# Side-chain changes in a nanobody against a Paenibacillus WYL domain-containing protein

The target was a WYL domain-containing protein from Paenibacillus: MPSLQSNLSKYIGMAVVIIYQDRNDRITKRQILIQSVTPTHVRATCLESGGPRLFKLHNILAHEPVIRNAG

Starting nanobody, numbered sequentially rather than by an antibody scheme: EVQLQESGGGLVQAGGSLRLSCAASGRTLSTYVLGWFRQAPGKEREFVAEIDWSSGSTYYADSVKGRFTISRDNAKNTVYLQMNSLKPEDTAVYYCAAEDLDDPDDVYWGQGTQVTVSS

In silico complex, binder last:
């Protein structure tokens, strides 16, 4: 079965929405531009703040590429 | 909070070497990834290299792989960037960053150090 690392690596250079388990078990939804994927984390730019962020792979609960509508 | 102070920038001829230092203070770094980013005039800030403080694992941007080496000295709370085989394209302000793996919004920056590579 493809790993989360393998699946997210397909989106390097692309915008992805993730559902992330933050500190204190808070759940957040974030739009990120993936820069690289390591065995332990995703290095990304947060599209809301414009700054770099690191996300632990096993704290990413869900991901979905941003799909542009034709209109 | 973490305070970061870069040093070691300067002017160097293409093919030359420089070593940047970033001294960290303020809290323990055990959950942090320390790293270097750079920004040339008119361009976006880009990732250069990172080191996981606790494990020592490193990762590099493709553009610097094989030429740059990141390392750390635990006793001095300092991270280094050894830059070899420098090219004019490496000209930028280099920023040290500390990024908390346990809190993606906990990110600290140094003030930057200028590196200029002349041909």
């Amino acid at each position: 079965m493809p790993s989360l690392q393998s699946n997210l690596s397909k989106y390097i250079g692309m915008a992805v929405v993730i559902i992330y388990q933050d500190r204190n078990d808070r759940i957040t939804k974030r739009q990120i531009l993936i820069q690289s994927v390591t065995p332990t984390h995703v290095r990304a730019t947060c599209l809301e703040s414009g700054g770099p962020r690191l996300f632990k792979l096993h704290n990413i609960l869900a991901h979905e590429p941003v799909i542009r509508n034709a209109g | 909070e973490v305070q970061l102070q870069e040093s070691g920038g300067g002017l160097v001829q293409a093919g030359g070497s420089l070593r940047l230092s970033c001294a960290a203070s303020g809290r323990t770094l055990s959950t942090y990834v320390l790293g270097w980013f750079r920004q040339a005039p008119g361009k976006e800030r880009e990732f250069v290299a990172e080191i996981d403080w606790s494990s020592g694992s490193t990762y590099y941007a493709d553009s610097v792989k094989g030429r740059f080496t990141i390392s750390r000295d635990n006793a001095k709370n300092t991270v280094y960037l050894q830059m070899n085989s420098l090219k004019p394209e490496d000209t930028a302000v280099y920023y040290c960053a500390a990024e908390d793996l346990d809190d993606p919004d906990d990110v600290y920056w140094g003030q930057g150090t200028q590196v200029t590579v002349s041909s």

All structures and binding effects described here were predicted by computation, and none was measured.

## CDR3 and its CDR2 flank

Step 1 changed binder aspartate 102 to tryptophan and proline 104 to aspartate, both in CDR3. Asp102 had formed a salt bridge with target Lys56, while Pro104 lay against target Tyr20 and Phe55 and made a backbone hydrogen bond to Arg53. The pair was predicted to be very harmful, and no reliable binding pose emerged. Placing a charge against aromatic rings may have been costly, as may the bulk of tryptophan.

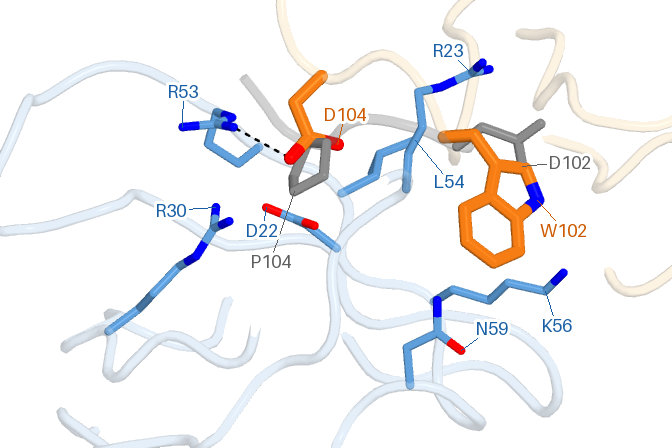
Proline 104 to aspartate and aspartate 102 to tryptophan near target Arg23, Arg30, Arg53 and Lys56, with old side chains gray, new ones orange and target residues blue. Each close-up shows one of several predicted models, with close polar atoms joined by dashes; a bond that most other predictions lack is treated as absent in the text.

Step 2 changed tyrosine 59 to asparagine in CDR2 and leucine 101 to phenylalanine in CDR3. The tyrosine had rested on target Thr38, and the leucine on target His41, Leu54 and Lys56. These changes were predicted to be harmful. Asn59 only grazed target Ser36 and Thr38, Phe101 exchanged target Leu54 for Thr40, and binder Asp102 gained contact with target Arg23. Poorer packing at either changed position could explain the loss.

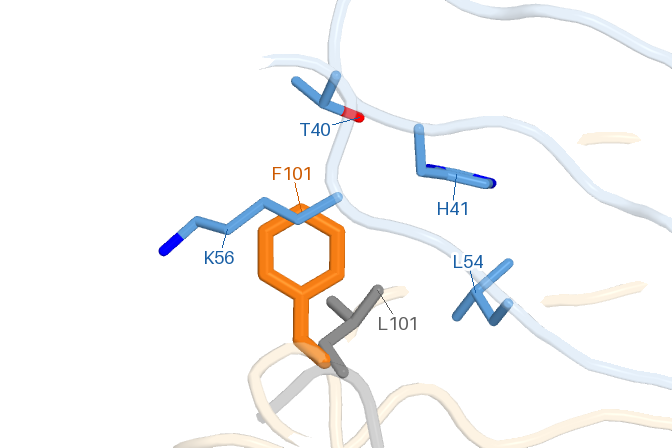
Leucine 101 to phenylalanine beside target Thr40, His41, Leu54 and Lys56.

In step 3, aspartate 102 to tryptophan accompanied aspartate 105 to serine. These CDR3 acids had formed salt bridges, the first with target Lys56 and the second with target Arg30 and Arg53. The combination was predicted to be highly harmful. The nanobody could not be placed with confidence, perhaps because the loop had lost much of its charge complementarity to this basic surface.

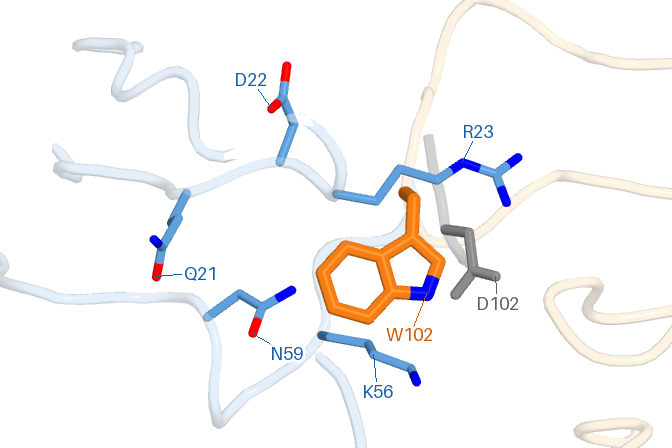
Aspartate 102 to tryptophan near target Asp22, Arg23 and Lys56.

Step 4, also made on the starting design, changed tyrosine 59 to glutamate and glutamate 99 to methionine. Tyr59 had contacted target Thr38, while Glu99 in CDR3 paired with target Arg43 and lay against Leu54. Predicted to be helpful, both changes were carried forward into the template, the best design so far. Glu59 hydrogen-bonded to target Ser36, and Met99 kept the contact with target Leu54 without the salt bridge. A flexible nonpolar side chain may suit that leucine better than a carboxylate does, although the new hydrogen bond could equally have supplied the gain.

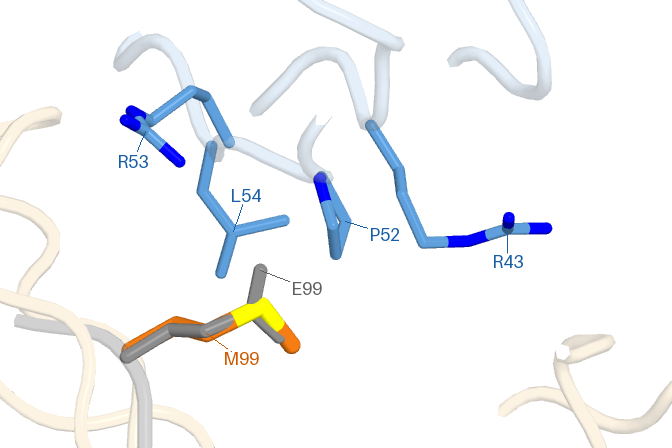
Glutamate 99 to methionine among target Arg43, Pro52, Arg53 and Leu54.

Step 5 changed aspartate 105 to glycine and valine 107 to glycine in CDR3. The aspartate had bridged target Arg30 and Arg53, whereas the valine only brushed target Pro52 and Arg53. The result was predicted to be very harmful. Gly105 made just a backbone hydrogen bond to target Arg53, Gly107 stayed peripheral, and the pose shifted. Binder Phe37 moved from target Pro52 to Gln35, and binder Glu50 and Leu101 lost target His41. New contacts from binder Ala97 and Trp109 apparently did not offset the missing salt bridges and a probably looser loop.

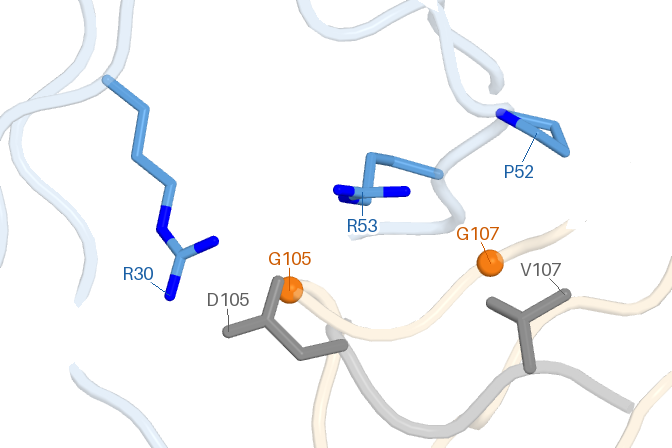
Aspartate 105 to glycine and valine 107 to glycine with target Arg30, Pro52 and Arg53.

## Around target His41, Leu54 and Lys56

Step 6 combined aspartate 52 to serine with leucine 101 to phenylalanine. Asp52, in CDR2, had no persistent target contact, and Leu101 sat against target His41, Leu54 and Lys56. Together they were predicted to be severely harmful. Ser52 also lacked a steady partner and Phe101 kept the leucine's neighbors, so the contacts did not explain the result.

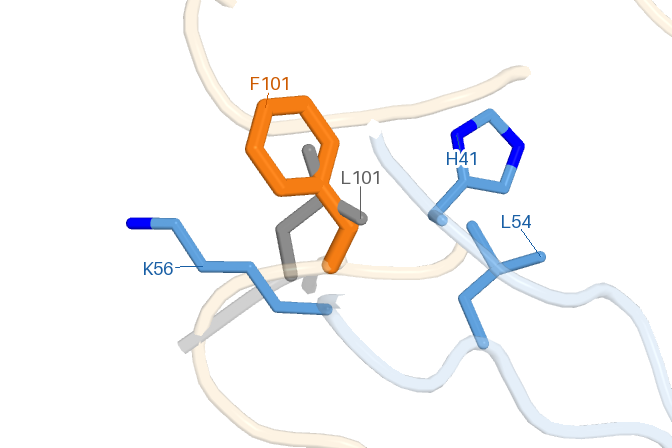
Leucine 101 to phenylalanine against target His41, Leu54 and Lys56.

Glutamate 59 to arginine and leucine 101 to isoleucine made up step 7. The glutamate had hydrogen-bonded to target Ser36, and the leucine had covered target His41, Leu54 and Lys56. This step was predicted to be very harmful and gave no dependable pose. A positive charge may be unwelcome near such a basic site, and isoleucine, which branches closer to the backbone, may fit less well.

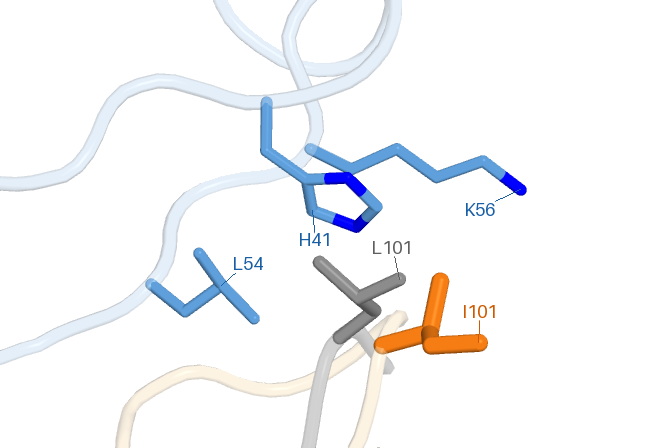
Leucine 101 to isoleucine beside target His41, Leu54 and Lys56.

Step 8 changed valine 33 to methionine in CDR1 and leucine 101 to aspartate. Both original side chains had touched target Leu54, with the leucine also reaching His41 and Lys56. The pair was predicted to be strongly harmful, leaving the binding mode unresolved. Burying a carboxylate against a leucine is usually expensive, and the longer methionine may have crowded the same spot.

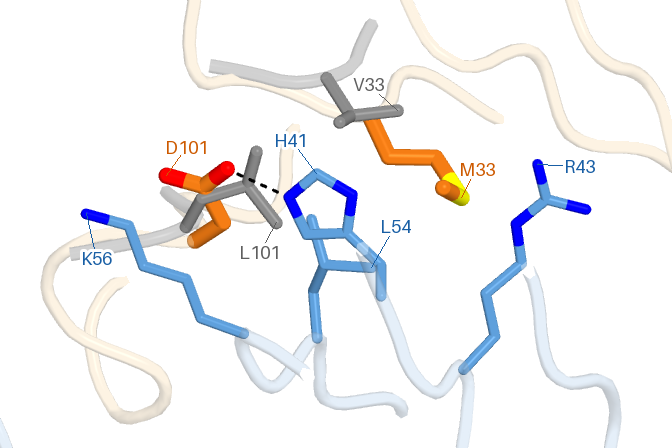
Leucine 101 to aspartate and valine 33 to methionine near target His41, Arg43, Leu54 and Lys56.

In step 9, the changes were aspartate 102 to serine and aspartate 103 to alanine. In the template, these CDR3 residues formed salt bridges with target Lys56 and Arg23, respectively. Replacing both was predicted to be very harmful. No trustworthy complex was obtained, possibly because removing adjacent acids left too little attraction to that edge of the site.

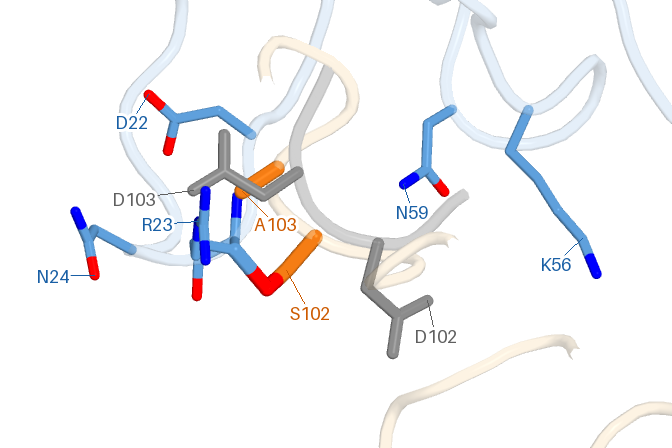
Aspartate 102 to serine and aspartate 103 to alanine near target Asp22, Arg23, Asn24 and Lys56.

Step 10 changed glutamate 50 to serine in CDR2 and aspartate 102 to glutamine. Glu50 had hydrogen-bonded to target His41, and Asp102 had paired with target Lys56. The changes were predicted to be harmless but brought no gain, so the template was retained. Ser50 had no lasting contact, and Gln102 only skimmed target Arg23 and Lys56. Neither original interaction therefore seemed essential, suggesting that earlier losses involving position 102 reflected more than its salt bridge alone.

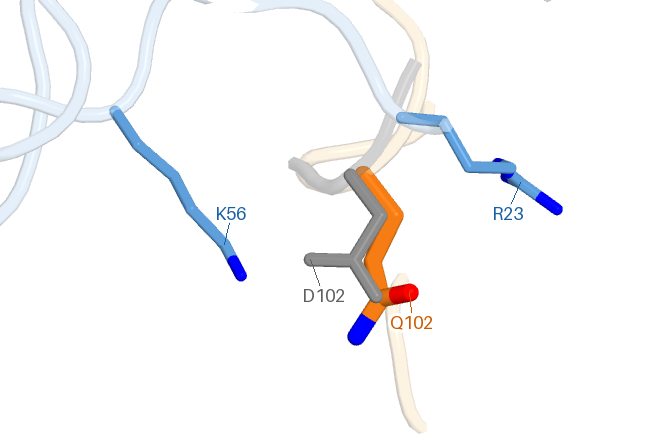
Aspartate 102 to glutamine with target Arg23 and Lys56.

## The far side of CDR3 and the neighboring loops

Step 11 paired aspartate 52 to phenylalanine with valine 107 to proline. Asp52 had no regular partner on the target, and Val107 lightly touched target Pro52 and Arg53. The pairing was predicted to be highly harmful, with no reliable pose. Such sparse original contacts could not account for this, although proline's restricted backbone might have distorted CDR3.

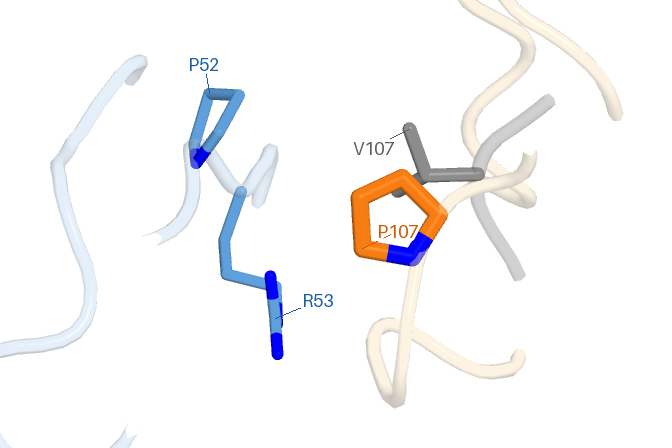
Valine 107 to proline next to target Pro52 and Arg53.

Step 12 changed aspartate 52 to asparagine and proline 104 to glutamine. Only the proline had steadily engaged the target, through Tyr20, Phe55 and a backbone hydrogen bond to Arg53. These changes were predicted to be very harmful. Gln104 preserved those interactions and added target Arg30, while Asn52 remained unengaged, so lost contacts were not the explanation. The proline's rigidity, or an indirect role of the aspartate, may have mattered.

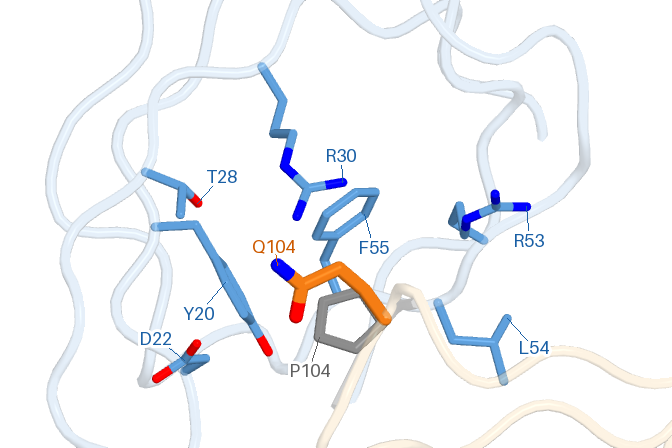
Proline 104 to glutamine among target Tyr20, Arg30, Arg53 and Phe55.

Aspartate 103 to threonine and aspartate 105 to leucine followed in step 13. The former acid had paired with target Arg23, the latter with target Arg30 and Arg53. The step was predicted to be severely harmful, and the nanobody's placement became uncertain. Leucine resembles aspartate in shape but cannot balance the charge of arginines, which plausibly contributed.

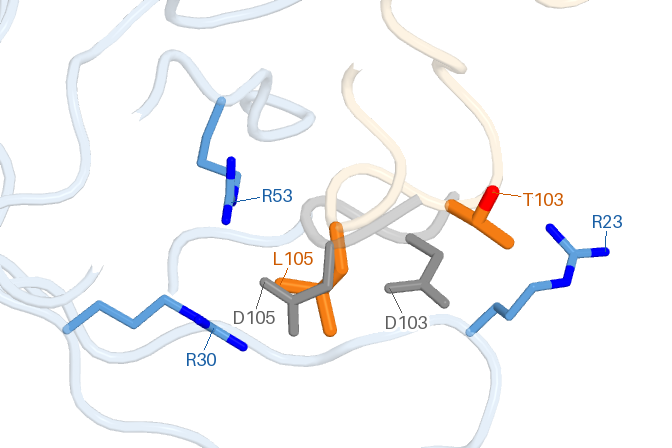
Aspartate 105 to leucine and aspartate 103 to threonine with target Arg23, Arg30 and Arg53.

Step 14 changed valine 33 to isoleucine and aspartate 105 to glycine. Val33 had leaned on target Leu54, and Asp105 had linked target Arg30 and Arg53. This combination was predicted to be very harmful and yielded no convincing pose. Loss of the salt bridges, shared with step 5, seemed a likelier cause than one added carbon, but the two effects were not separated.

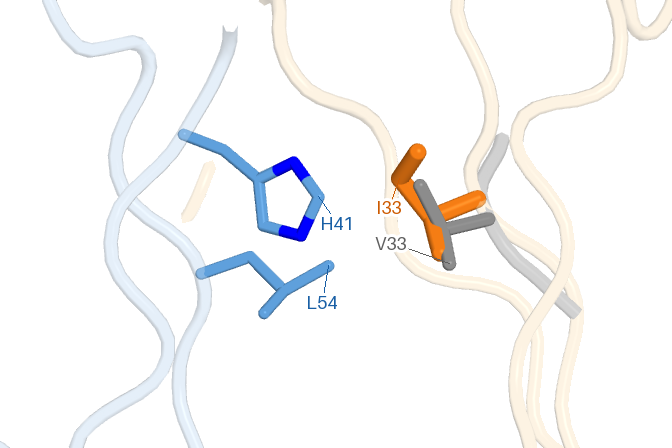
Valine 33 to isoleucine near target His41 and Leu54.

Step 15 introduced glutamate 50 to aspartate and leucine 101 to phenylalanine. Both original residues had met target His41, the glutamate by a hydrogen bond and the leucine by packing that extended to target Leu54 and Lys56. The changes were predicted to be strongly harmful, and no binding geometry could be assigned confidently. Because serine had been tolerated at position 50, suspicion fell more on the larger, flatter phenylalanine, though it was not tested alone.

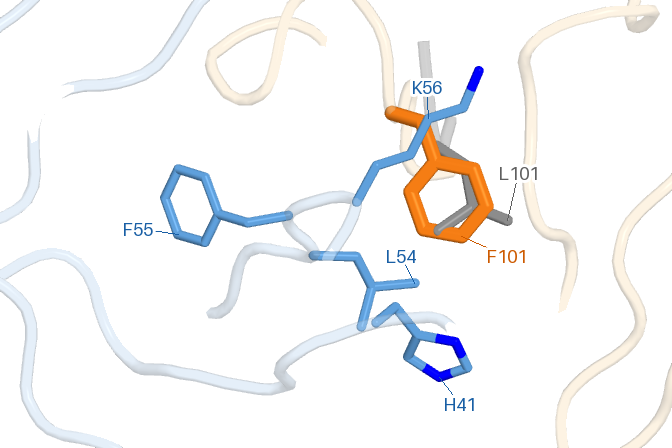
Leucine 101 to phenylalanine with target His41, Leu54, Phe55 and Lys56.

## CDR3 against target Tyr20, Arg23 and Arg30

Step 16 changed proline 104 to alanine and aspartate 105 to leucine. The proline had nestled against target Tyr20 and Phe55, next to the aspartate's salt bridges with target Arg30 and Arg53. The pair was predicted to be very harmful. No credible pose remained, perhaps because ring packing, backbone restraint and charge pairing were all removed from one short segment.

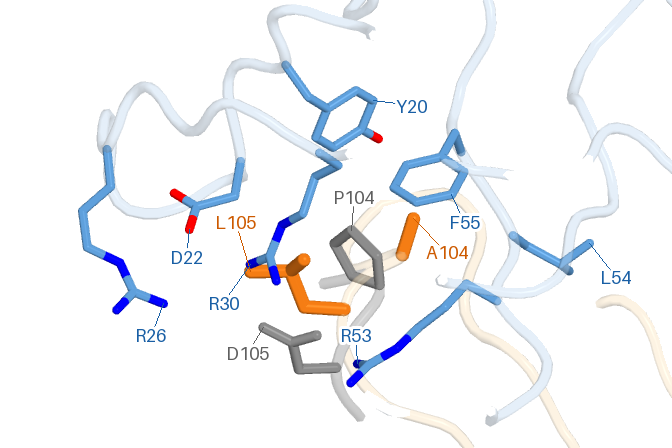
Proline 104 to alanine and aspartate 105 to leucine among target Tyr20, Arg30, Arg53 and Phe55.

In step 17, aspartate 103 to proline accompanied aspartate 105 to serine. Asp103 had engaged target Arg23, and Asp105 target Arg30 and Arg53. The result was predicted to be highly harmful, without a dependable model of the complex. A short, neutral serine probably could not replace the carboxylate at the arginines, and the new proline may also have bent the loop.

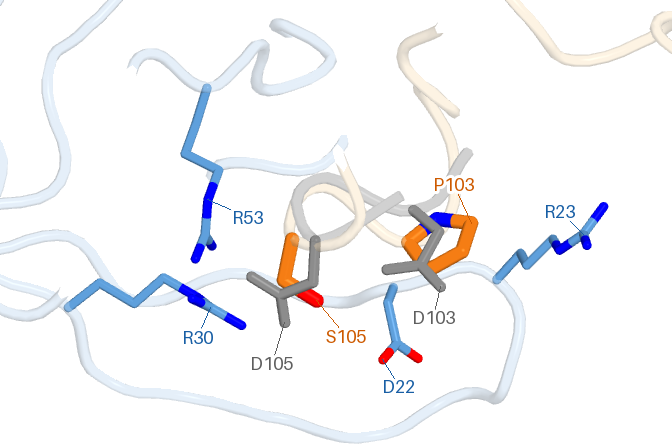
Aspartate 103 to proline and aspartate 105 to serine near target Asp22, Arg23, Arg30 and Arg53.

Step 18 changed aspartate 100 to asparagine and aspartate 103 to leucine. In the template, Asp100 only grazed target Leu54, while Asp103 lay against target Arg23 and formed a salt bridge with it. The changes were predicted to be helpful, and this design became the template. Asn100 still made only glancing contact with target Leu54, and Leu103 rested against target Asp22. Removing a negative charge near that target acid may have relieved repulsion while adding packing surface, although position 100 could also have contributed.

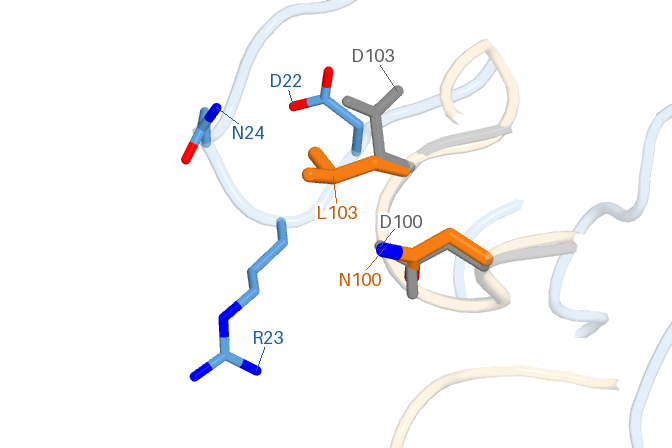
Aspartate 103 to leucine and aspartate 100 to asparagine with target Asp22, Arg23 and Asn24.

Step 19 changed aspartate 102 to tyrosine and proline 104 to leucine. Asp102 now formed salt bridges with target Arg23 and Lys56, along with packing and a backbone hydrogen bond to Arg23. Pro104 still met target Tyr20, Phe55 and Arg53. The pair was predicted to be very harmful, and no reliable pose was found. Two bulkier side chains and the loss of proline's constraint may have disrupted a closely fitted turn.

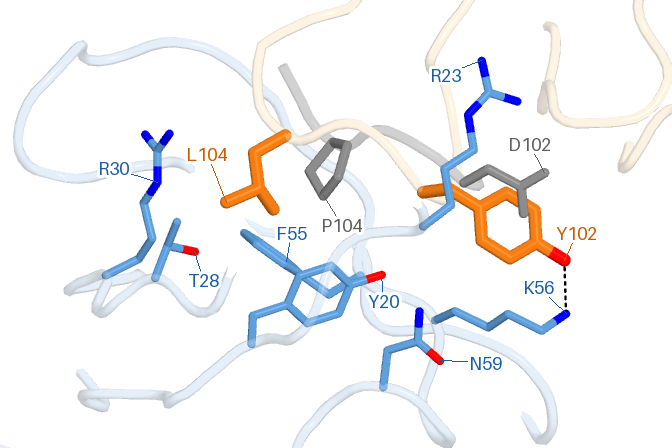
Proline 104 to leucine and aspartate 102 to tyrosine among target Tyr20, Arg23, Phe55 and Lys56.

## The whole interface

The best design came from step 18 and carried tyrosine 59 to glutamate, glutamate 99 to methionine, aspartate 100 to asparagine and aspartate 103 to leucine. It was predicted to bind better than the starting nanobody, with moderate confidence in the modelled interface. In this model, binder Met99 spanned target Pro52, Arg53 and Leu54, while binder Glu59 rested on target Thr38 rather than hydrogen-bonding to Ser36.

Final sequence: EVQLQESGGGLVQAGGSLRLSCAASGRTLSTYVLGWFRQAPGKEREFVAEIDWSSGSTEYADSVKGRFTISRDNAKNTVYLQMNSLKPEDTAVYYCAAMNLDLPDDVYWGQGTQVTVSS

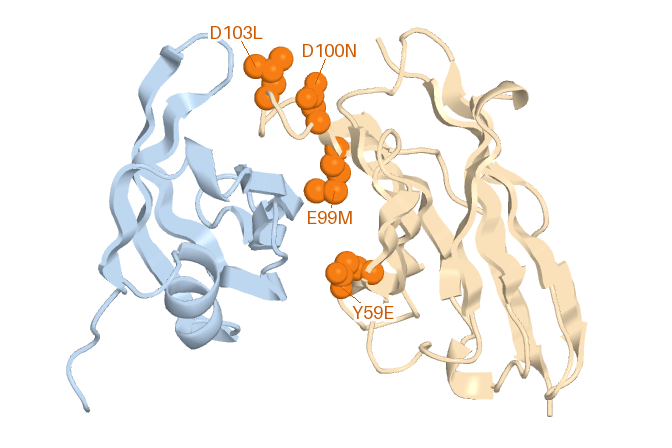
The whole final complex, with the target pale blue, the binder pale orange and side chains that differ from the start shown as orange spheres.

The predictions favored a CDR3 that combined well-placed negative charge with close nonpolar packing. Its core appeared to be leucine at 101 against target His41, Leu54 and Lys56, proline at 104 against target Tyr20 and Phe55, and aspartate at 105 paired with target Arg30 and Arg53. A small hydrophobic residue at binder position 33 supported target Leu54. In the unchanged framework, Phe37 and Trp109 covered target Pro52, and Phe47 met target Arg43.

Not every salt bridge was needed. The predictions favored methionine at 99 together with glutamate at 59, and leucine at 103 together with asparagine at 100, and they tolerated serine at 50 with glutamine at 102. They disfavored designs that replaced binder Val33, Leu101, Pro104 or Asp105, placed an aromatic residue at 102 or arginine at 59, or altered Asp52 or Val107. Because every step made two changes, these preferences for individual positions remain inferences.